Biochemist: The target is an Lrp/AsnC family transcriptional regulator from Euryarchaeota.

Target sequence: MNEKDEYIIEKLLNNAKTPKTEIAKELGITEAAVRKRIKQMEDKGIILGYRAIVDWRKINRMNAFTGLDVNPENLLEVLNTLKEIEEVKAAYLTSGDHDILVEMICKDVDQLEEIHKRLAELPGVKRVCPSIVVSIAELK

Starting minibinder: GKYEIKRVSDDEVEVTIDEPDLNKEVIIEALAEAKDILGVSMKDLLFTQRKKGKKQYLIVEVKR

Modelled complex:
Amino acid sequence: MNEKDEYIIEKLLNNAKTPKTEIAKELGITEAAVRKRIKQMEDKGIILGYRAIVDWRKINRMNAFTGLDVNPENLLEVLNTLKEIEEVKAAYLTSGDHDILVEMICKDVDQLEEIHKRLAELPGVKRVCPSIVVSIAELK
Amino acid sequence: GKYEIKRVSDDEVEVTIDEPDLNKEVIIEALAEAKDILGVSMKDLLFTQRKKGKKQYLIVEVKR
């Protein structure tokens, strides 16, 4: 990955709505070239997607980050199950105490508990450790 | 390394890991290589994991 691609990523990190014309001007290339570089990074899976960061409690939703401890024999099948759950917005393979960190947006606590129960019942899931977001203390 | 990997079709890779070597880090490394062989992103892959004898088999295939 070259210097221009890294610059684009840093601009998008700071503000994903930064106009591509502004990025193009700063890099001394065309807007079409910026769009092409972004498209290539998306196709390669470097840029995985775009989502708004929302204070979900203000619109009566629940946001949780749930740690899963999973036997290695079952790790991939748990990941497959997570792909099928619409309320799961991301699943991270992590080091440390947990094996998977699951980001969820649910309509209420009952839906969250239902999903947690389903995950706990999967073969090889040893622990389900929820962390419910009560507020976003900082967003840069 | 700690696993064997082979392409079994245009859309499928098979990874074999001896049970003593099975851990999260080895699985992640094998998935990265399988993804590179298949030439698609992680979101386009489906996984199957099964045990046979003293070995684990990871079947990595392109999602339809």

All structures and outcomes here are computed predictions, with no experiment to confirm them.

The first step mutates the binder with K24T and I28V. What happens?

Structural biologist: Both sit in the binder's first helix. Lys24 forms a salt bridge with target Asp99 and hydrogen-bonds to the target backbone at Thr94 and His98, while Ile28 rests against target Leu93. The prediction is essentially unchanged, so the starting design remains the parent. Thr24 hydrogen-bonds to Asp99, perhaps offsetting the lost lysine interactions, and Val28 still reaches Leu93.

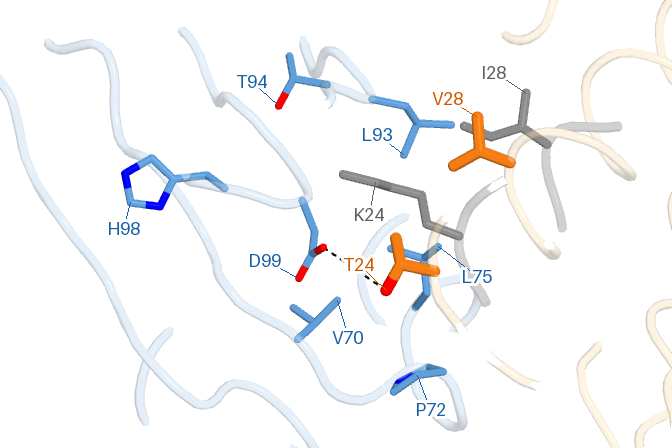
K24T and I28V near target Leu93, Thr94, His98 and Asp99, with old side chains gray, new ones orange and target residues blue. Dashes in these pictures mark polar contacts in a single prediction; a bond that most other predictions lack is treated as absent in the text.

Biochemist: What about M42L?

Structural biologist: Met42, in a binder loop, hydrogen-bonds through its backbone to target Lys83. There is no appreciable predicted gain or loss, and the parent stays. Leucine keeps that bond, which needs no particular side chain, and binder Lys43 adds its own backbone bond to Lys83.

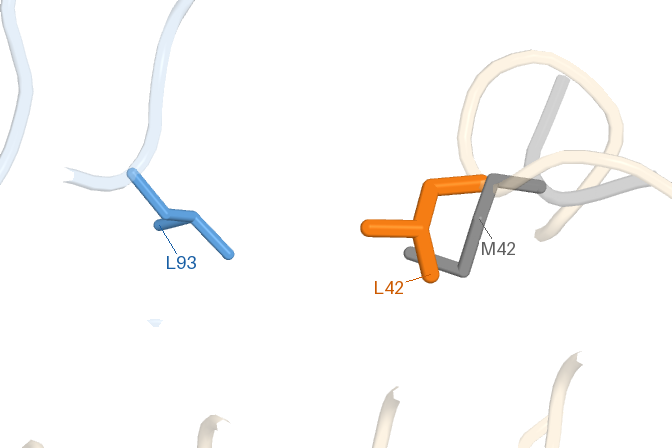
M42L with target Leu93.

Biochemist: How do L22Y and L46T fare together?

Structural biologist: The binder's loop residue Leu22 lies against target Pro72 and Glu73, and Leu46, in its third strand, grazes target Asn80. The pair is predicted to destabilize the complex and is dropped. No reliable binding arrangement emerges. Tyrosine may be too bulky here, but either mutation could be responsible.

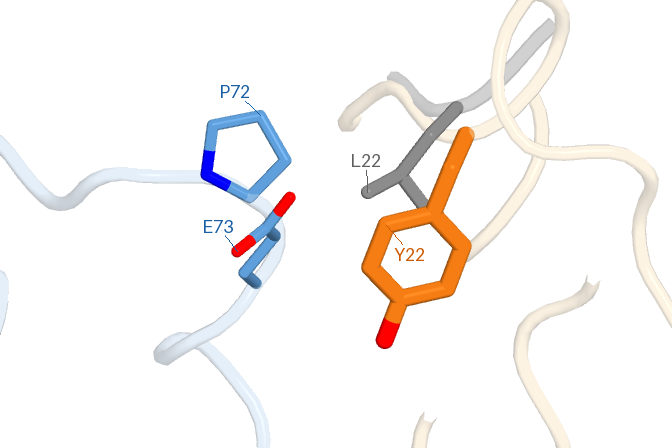
L22Y beside target Pro72 and Glu73.

Biochemist: And L31N with F47L?

Structural biologist: Leu31 in the binder's helix and Phe47 in its third strand both cover target Leu76, and Phe47 also meets target Asn80 and Lys83. This step is a large predicted loss. The new contacts are uncertain, but a polar amide and a smaller side chain could together weaken the hydrophobic packing around Leu76.

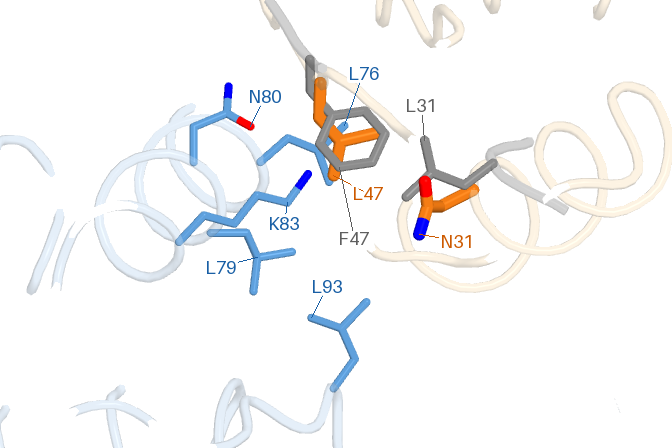
F47L and L31N with target Leu76, Leu79, Asn80 and Lys83.

Biochemist: What do L22R and T48Y do?

Structural biologist: They replace binder Leu22, against target Pro72 and Glu73, and binder Thr48, a strand residue that brushes target Glu77. The design comes out far behind in the prediction, with no dependable placement. Arginine might seem suited to a neighboring glutamate, but nothing here shows such a pairing, and its effect cannot be separated from the tyrosine's.

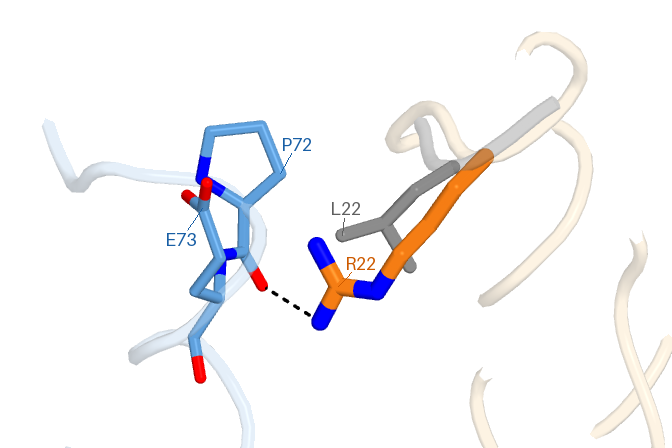
L22R beside target Pro72 and Glu73.

Biochemist: What about F47Y alone?

Structural biologist: Binder Phe47 contacts target Leu76, Asn80 and Lys83, with a backbone hydrogen bond to Asn80. By the model, the mutant is about as likely to bind, so the parent stays. Tyr47 keeps that bond and trades contact with Lys83 for target Leu79, while binder Met42 reaches target Leu48. Either aromatic ring seems to fit.

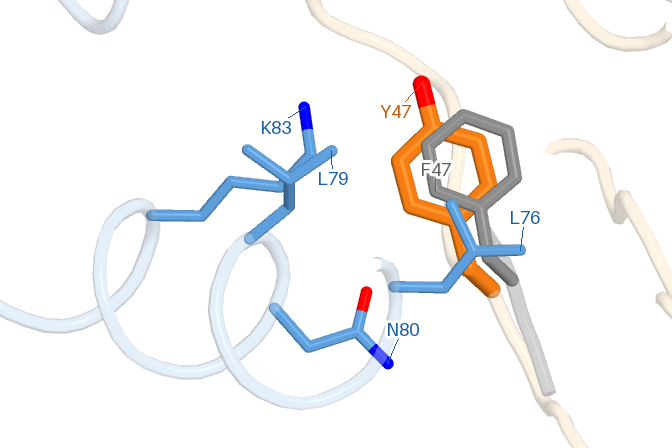
F47Y among target Leu76, Leu79, Asn80 and Lys83.

Biochemist: How does I28R turn out?

Structural biologist: Ile28 is the binder helix's contact with target Leu93. The arginine version is expected to be a weaker binder and is set aside. Its position on the target is unresolved, though placing a charge against a leucine is plausibly costly.

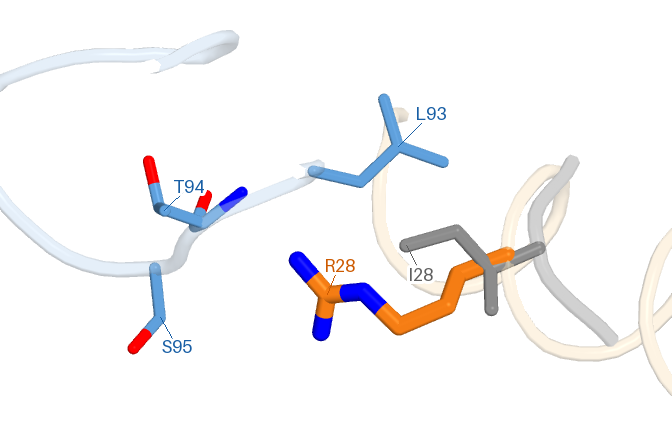
I28R near target Leu93, Thr94 and Ser95.

Biochemist: And I27F with L31D?

Structural biologist: In the same helix, Ile27 nestles against target Pro72, Leu75 and Leu76, and Leu31 also meets Leu76. Together the mutations are predicted to destabilize the complex severely, leaving no trustworthy geometry. The ring may crowd the site, the aspartate may resist burial, or both.

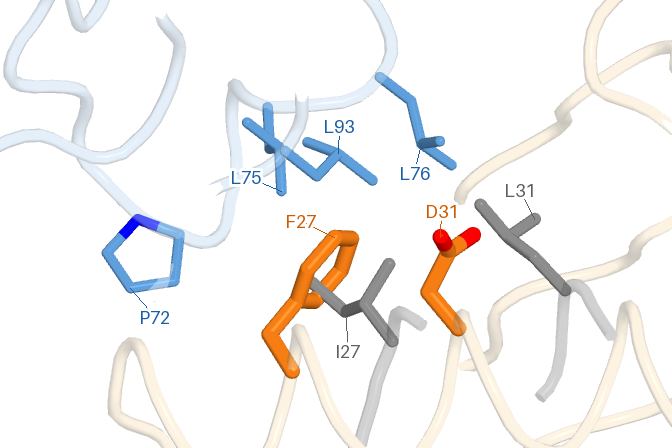
I27F and L31D with target Pro72, Leu75 and Leu76.

Biochemist: What happens when I27V accompanies F47Y?

Structural biologist: Binder Ile27 and Phe47 share target Leu76, the former also touching target Pro72 and Leu75. The prediction is about level with the parent, and neither mutation is kept. Val27 loses Pro72, while Tyr47 adds target Leu79 and binder Met42 meets target Leu48. Binder Glu19 also no longer sits near the like-charged target Glu73, so small gains and losses may cancel.

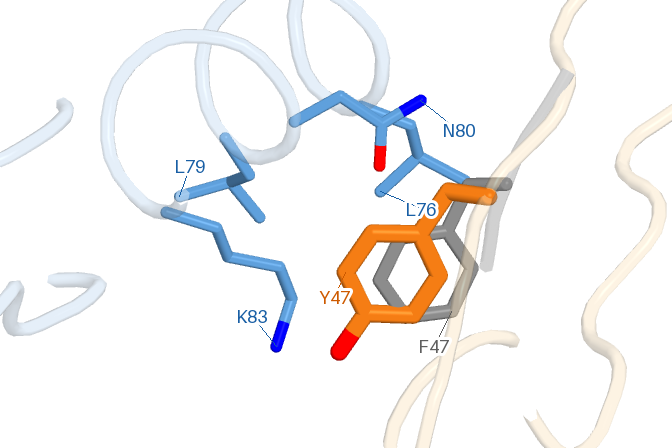
F47Y with target Leu76, Leu79, Asn80 and Lys83.

Biochemist: What does K24S do?

Structural biologist: It removes the binder lysine that pairs with target Asp99 and bonds to the nearby target backbone. The result is a predicted loss, without a reliable structure to inspect. Since threonine is tolerated alongside I28V, the missing charge is probably not the whole explanation. Threonine's extra methyl group may preserve packing that serine cannot.

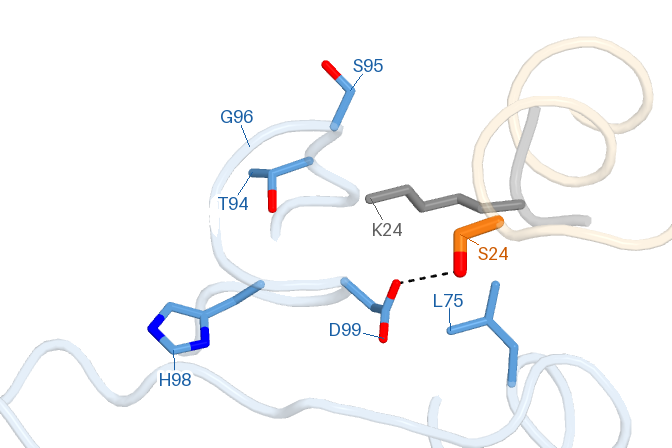
K24S near target Thr94, Gly96, His98 and Asp99.

Biochemist: How about I27L and Q56K?

Structural biologist: Binder Ile27 sits against target Pro72, Leu75 and Leu76, while Gln56, in the binder's fourth strand, only skims target Glu73. By the model, this design is far less likely to bind. Its contacts cannot be assigned. Leucine's different branching may fit poorly, although the lysine could also contribute.

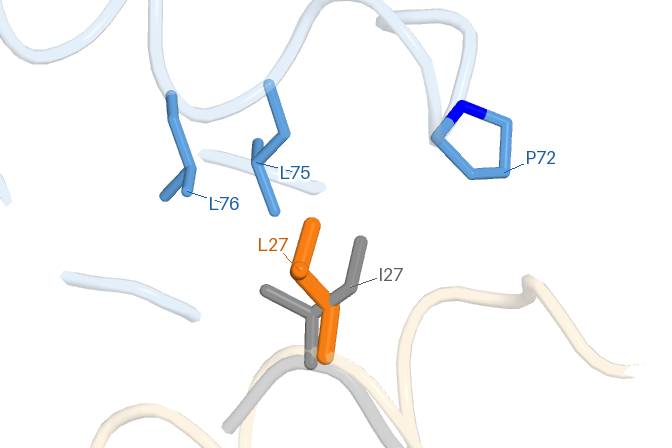
I27L against target Pro72, Leu75 and Leu76.

Biochemist: And P20K with M42L?

Structural biologist: Both are in binder loops. Pro20 has no consistent target contact, and Met42 has its backbone bond to target Lys83. The pair comes out ahead in the prediction and becomes the parent. Leu42 keeps the bond, binder Lys43 gains a backbone bond to Lys83 and touches target Leu48, and binder Leu46 leans on Lys83. M42L alone is neutral, which implicates P20K, by itself or in combination. Lys20 makes no lasting contact either, so the contacts do not explain its role.

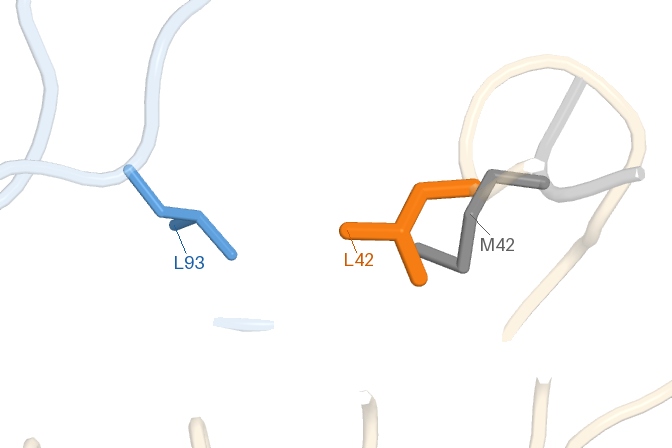
M42L alongside target Leu93.

Biochemist: From that parent, what do I27V and T48D do?

Structural biologist: Binder Ile27 still touches target Pro72, Leu75 and Leu76, and binder Thr48 lightly meets target Glu77. This is expected to be a weaker binder and is dropped. Val27 retains only Leu75, and Asp48 just grazes Leu76. Thinner packing or an acid near Glu77 could be the cost, but valine's earlier tolerance alongside F47Y cautions against blaming it alone.

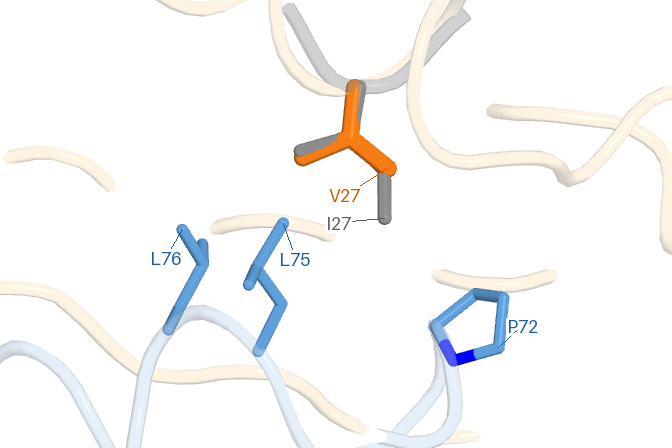
I27V with target Pro72, Leu75 and Leu76.

Biochemist: How does I28Y turn out?

Structural biologist: Binder Ile28 touches only target Leu93. Tyrosine is predicted to stabilize the complex greatly and is carried forward. Tyr28 keeps Leu93, reaches target Leu75 and hydrogen-bonds to the backbone of target Asp99, although binder Ile27 loses target Leu76. The ring probably bridges the leucines while its hydroxyl finds a polar partner, a combination that isoleucine, valine and arginine are poorly equipped to offer.

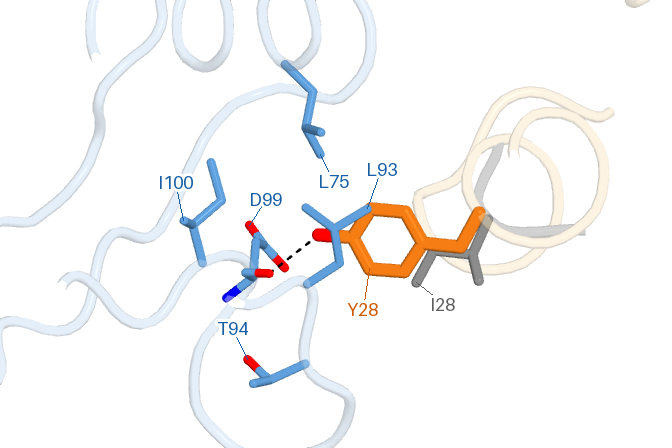
I28Y among target Leu75, Leu93, Asp99 and Ile100.

Biochemist: What about S41G with Q49E?

Structural biologist: The binder's loop residue Ser41 brushes target Gly45 and Leu48. Gln49, in its third strand, hydrogen-bonds to the backbone of target Pro72 and Glu73 and lies against Glu73 and Leu76. The step is a large predicted loss, so the parent stays. Gly41 remains peripheral. Glu49 keeps Leu76 but loses the hydrogen bonds and sits near target Glu77, while binder Leu22 loses Pro72. Swapping a hydrogen-bond donor for a repelling charge is a likely cause, though it is not isolated.

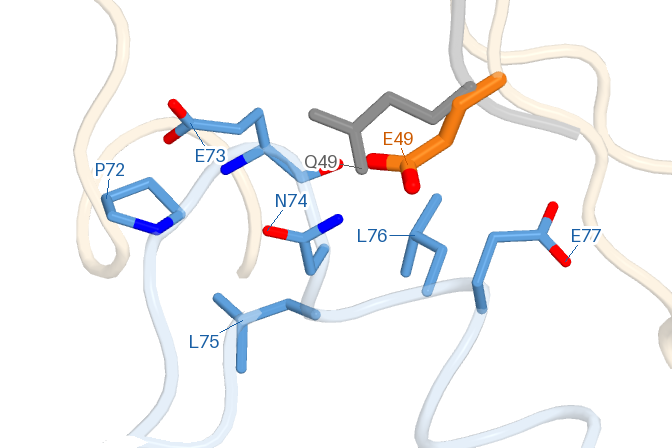
Q49E near target Pro72, Glu73, Leu76 and Glu77.

Biochemist: And L45V?

Structural biologist: Leu45, in the binder's third strand, bonds through its backbone to target Lys83. Valine brings a predicted gain and joins the parent. That bond persists, while binder Lys43 and Leu46 lose their contacts with Lys83, so the contacts do not account for the improvement. Valine's preference for strands might help.

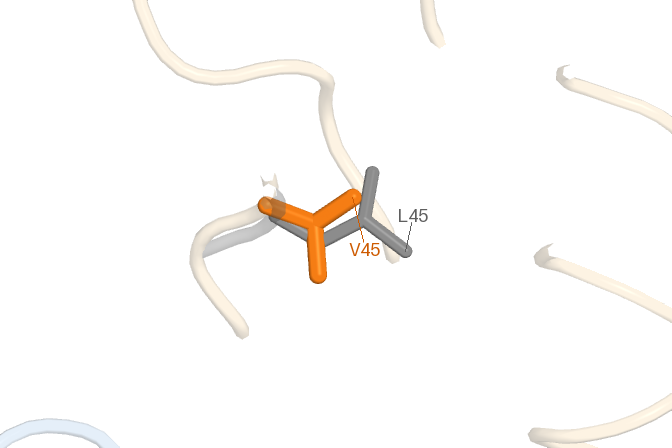
L45V, with no target residue close enough to be drawn.

Biochemist: What does Q49T do?

Structural biologist: In this parent, binder Gln49 bonds to the backbone of target Pro72 and rests against target Glu73 and Leu76. The mutant comes out behind in the prediction and is not kept. Thr49 holds only Leu76, and binder Ile27 loses target Leu75. Threonine is probably too short to reach the backbone as glutamine does.

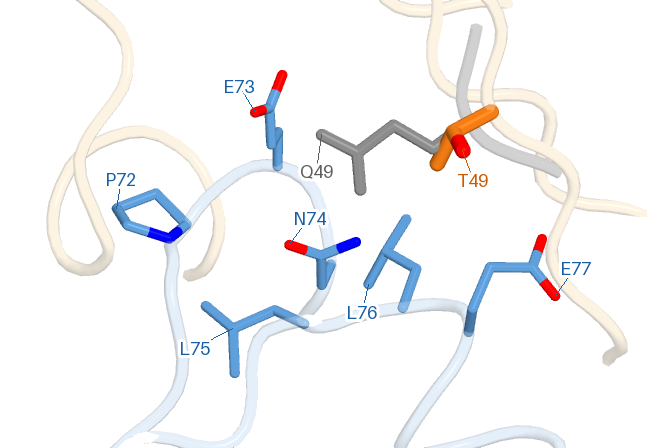
Q49T near target Pro72, Glu73, Leu75 and Leu76.

Biochemist: Which design is best overall?

Structural biologist: The one carrying P20K, I28Y, M42L and L45V. It is expected to be a much stronger binder than the start, and its interface is predicted with confidence.

Final sequence: GKYEIKRVSDDEVEVTIDEKDLNKEVIYEALAEAKDILGVSLKDVLFTQRKKGKKQYLIVEVKR

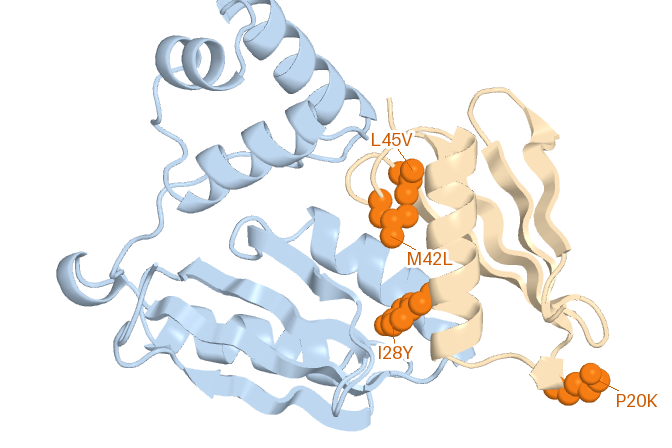
The whole final complex, with the target pale blue, the binder pale orange and side chains that differ from the start as orange spheres.

Biochemist: What does this target want from a binder?

Structural biologist: The predictions favor hydrophobic cover over target Pro72, Leu75, Leu76 and Leu93, edged with hydrogen bonds to the target backbone. On the binder, that means leucines at 22, 31 and 58, isoleucine at 27, an aromatic ring at 47 and especially tyrosine at 28, which both packs and hydrogen-bonds. Binder Lys24 suits target Asp99, though threonine appears tolerable, and position 49 favors glutamine's long, neutral hydrogen-bond donor. Binder positions 42 and 45 hold target Lys83 through their backbones, with valine preferred over leucine at 45.

The predictions argue against arginine at 28, serine at 24 and threonine at 49. Less certainly, because the mutations come in pairs, they disfavor tyrosine or arginine at 22, leucine or phenylalanine at 27, polar residues at 31 and acids at 48 or 49, near target Glu77.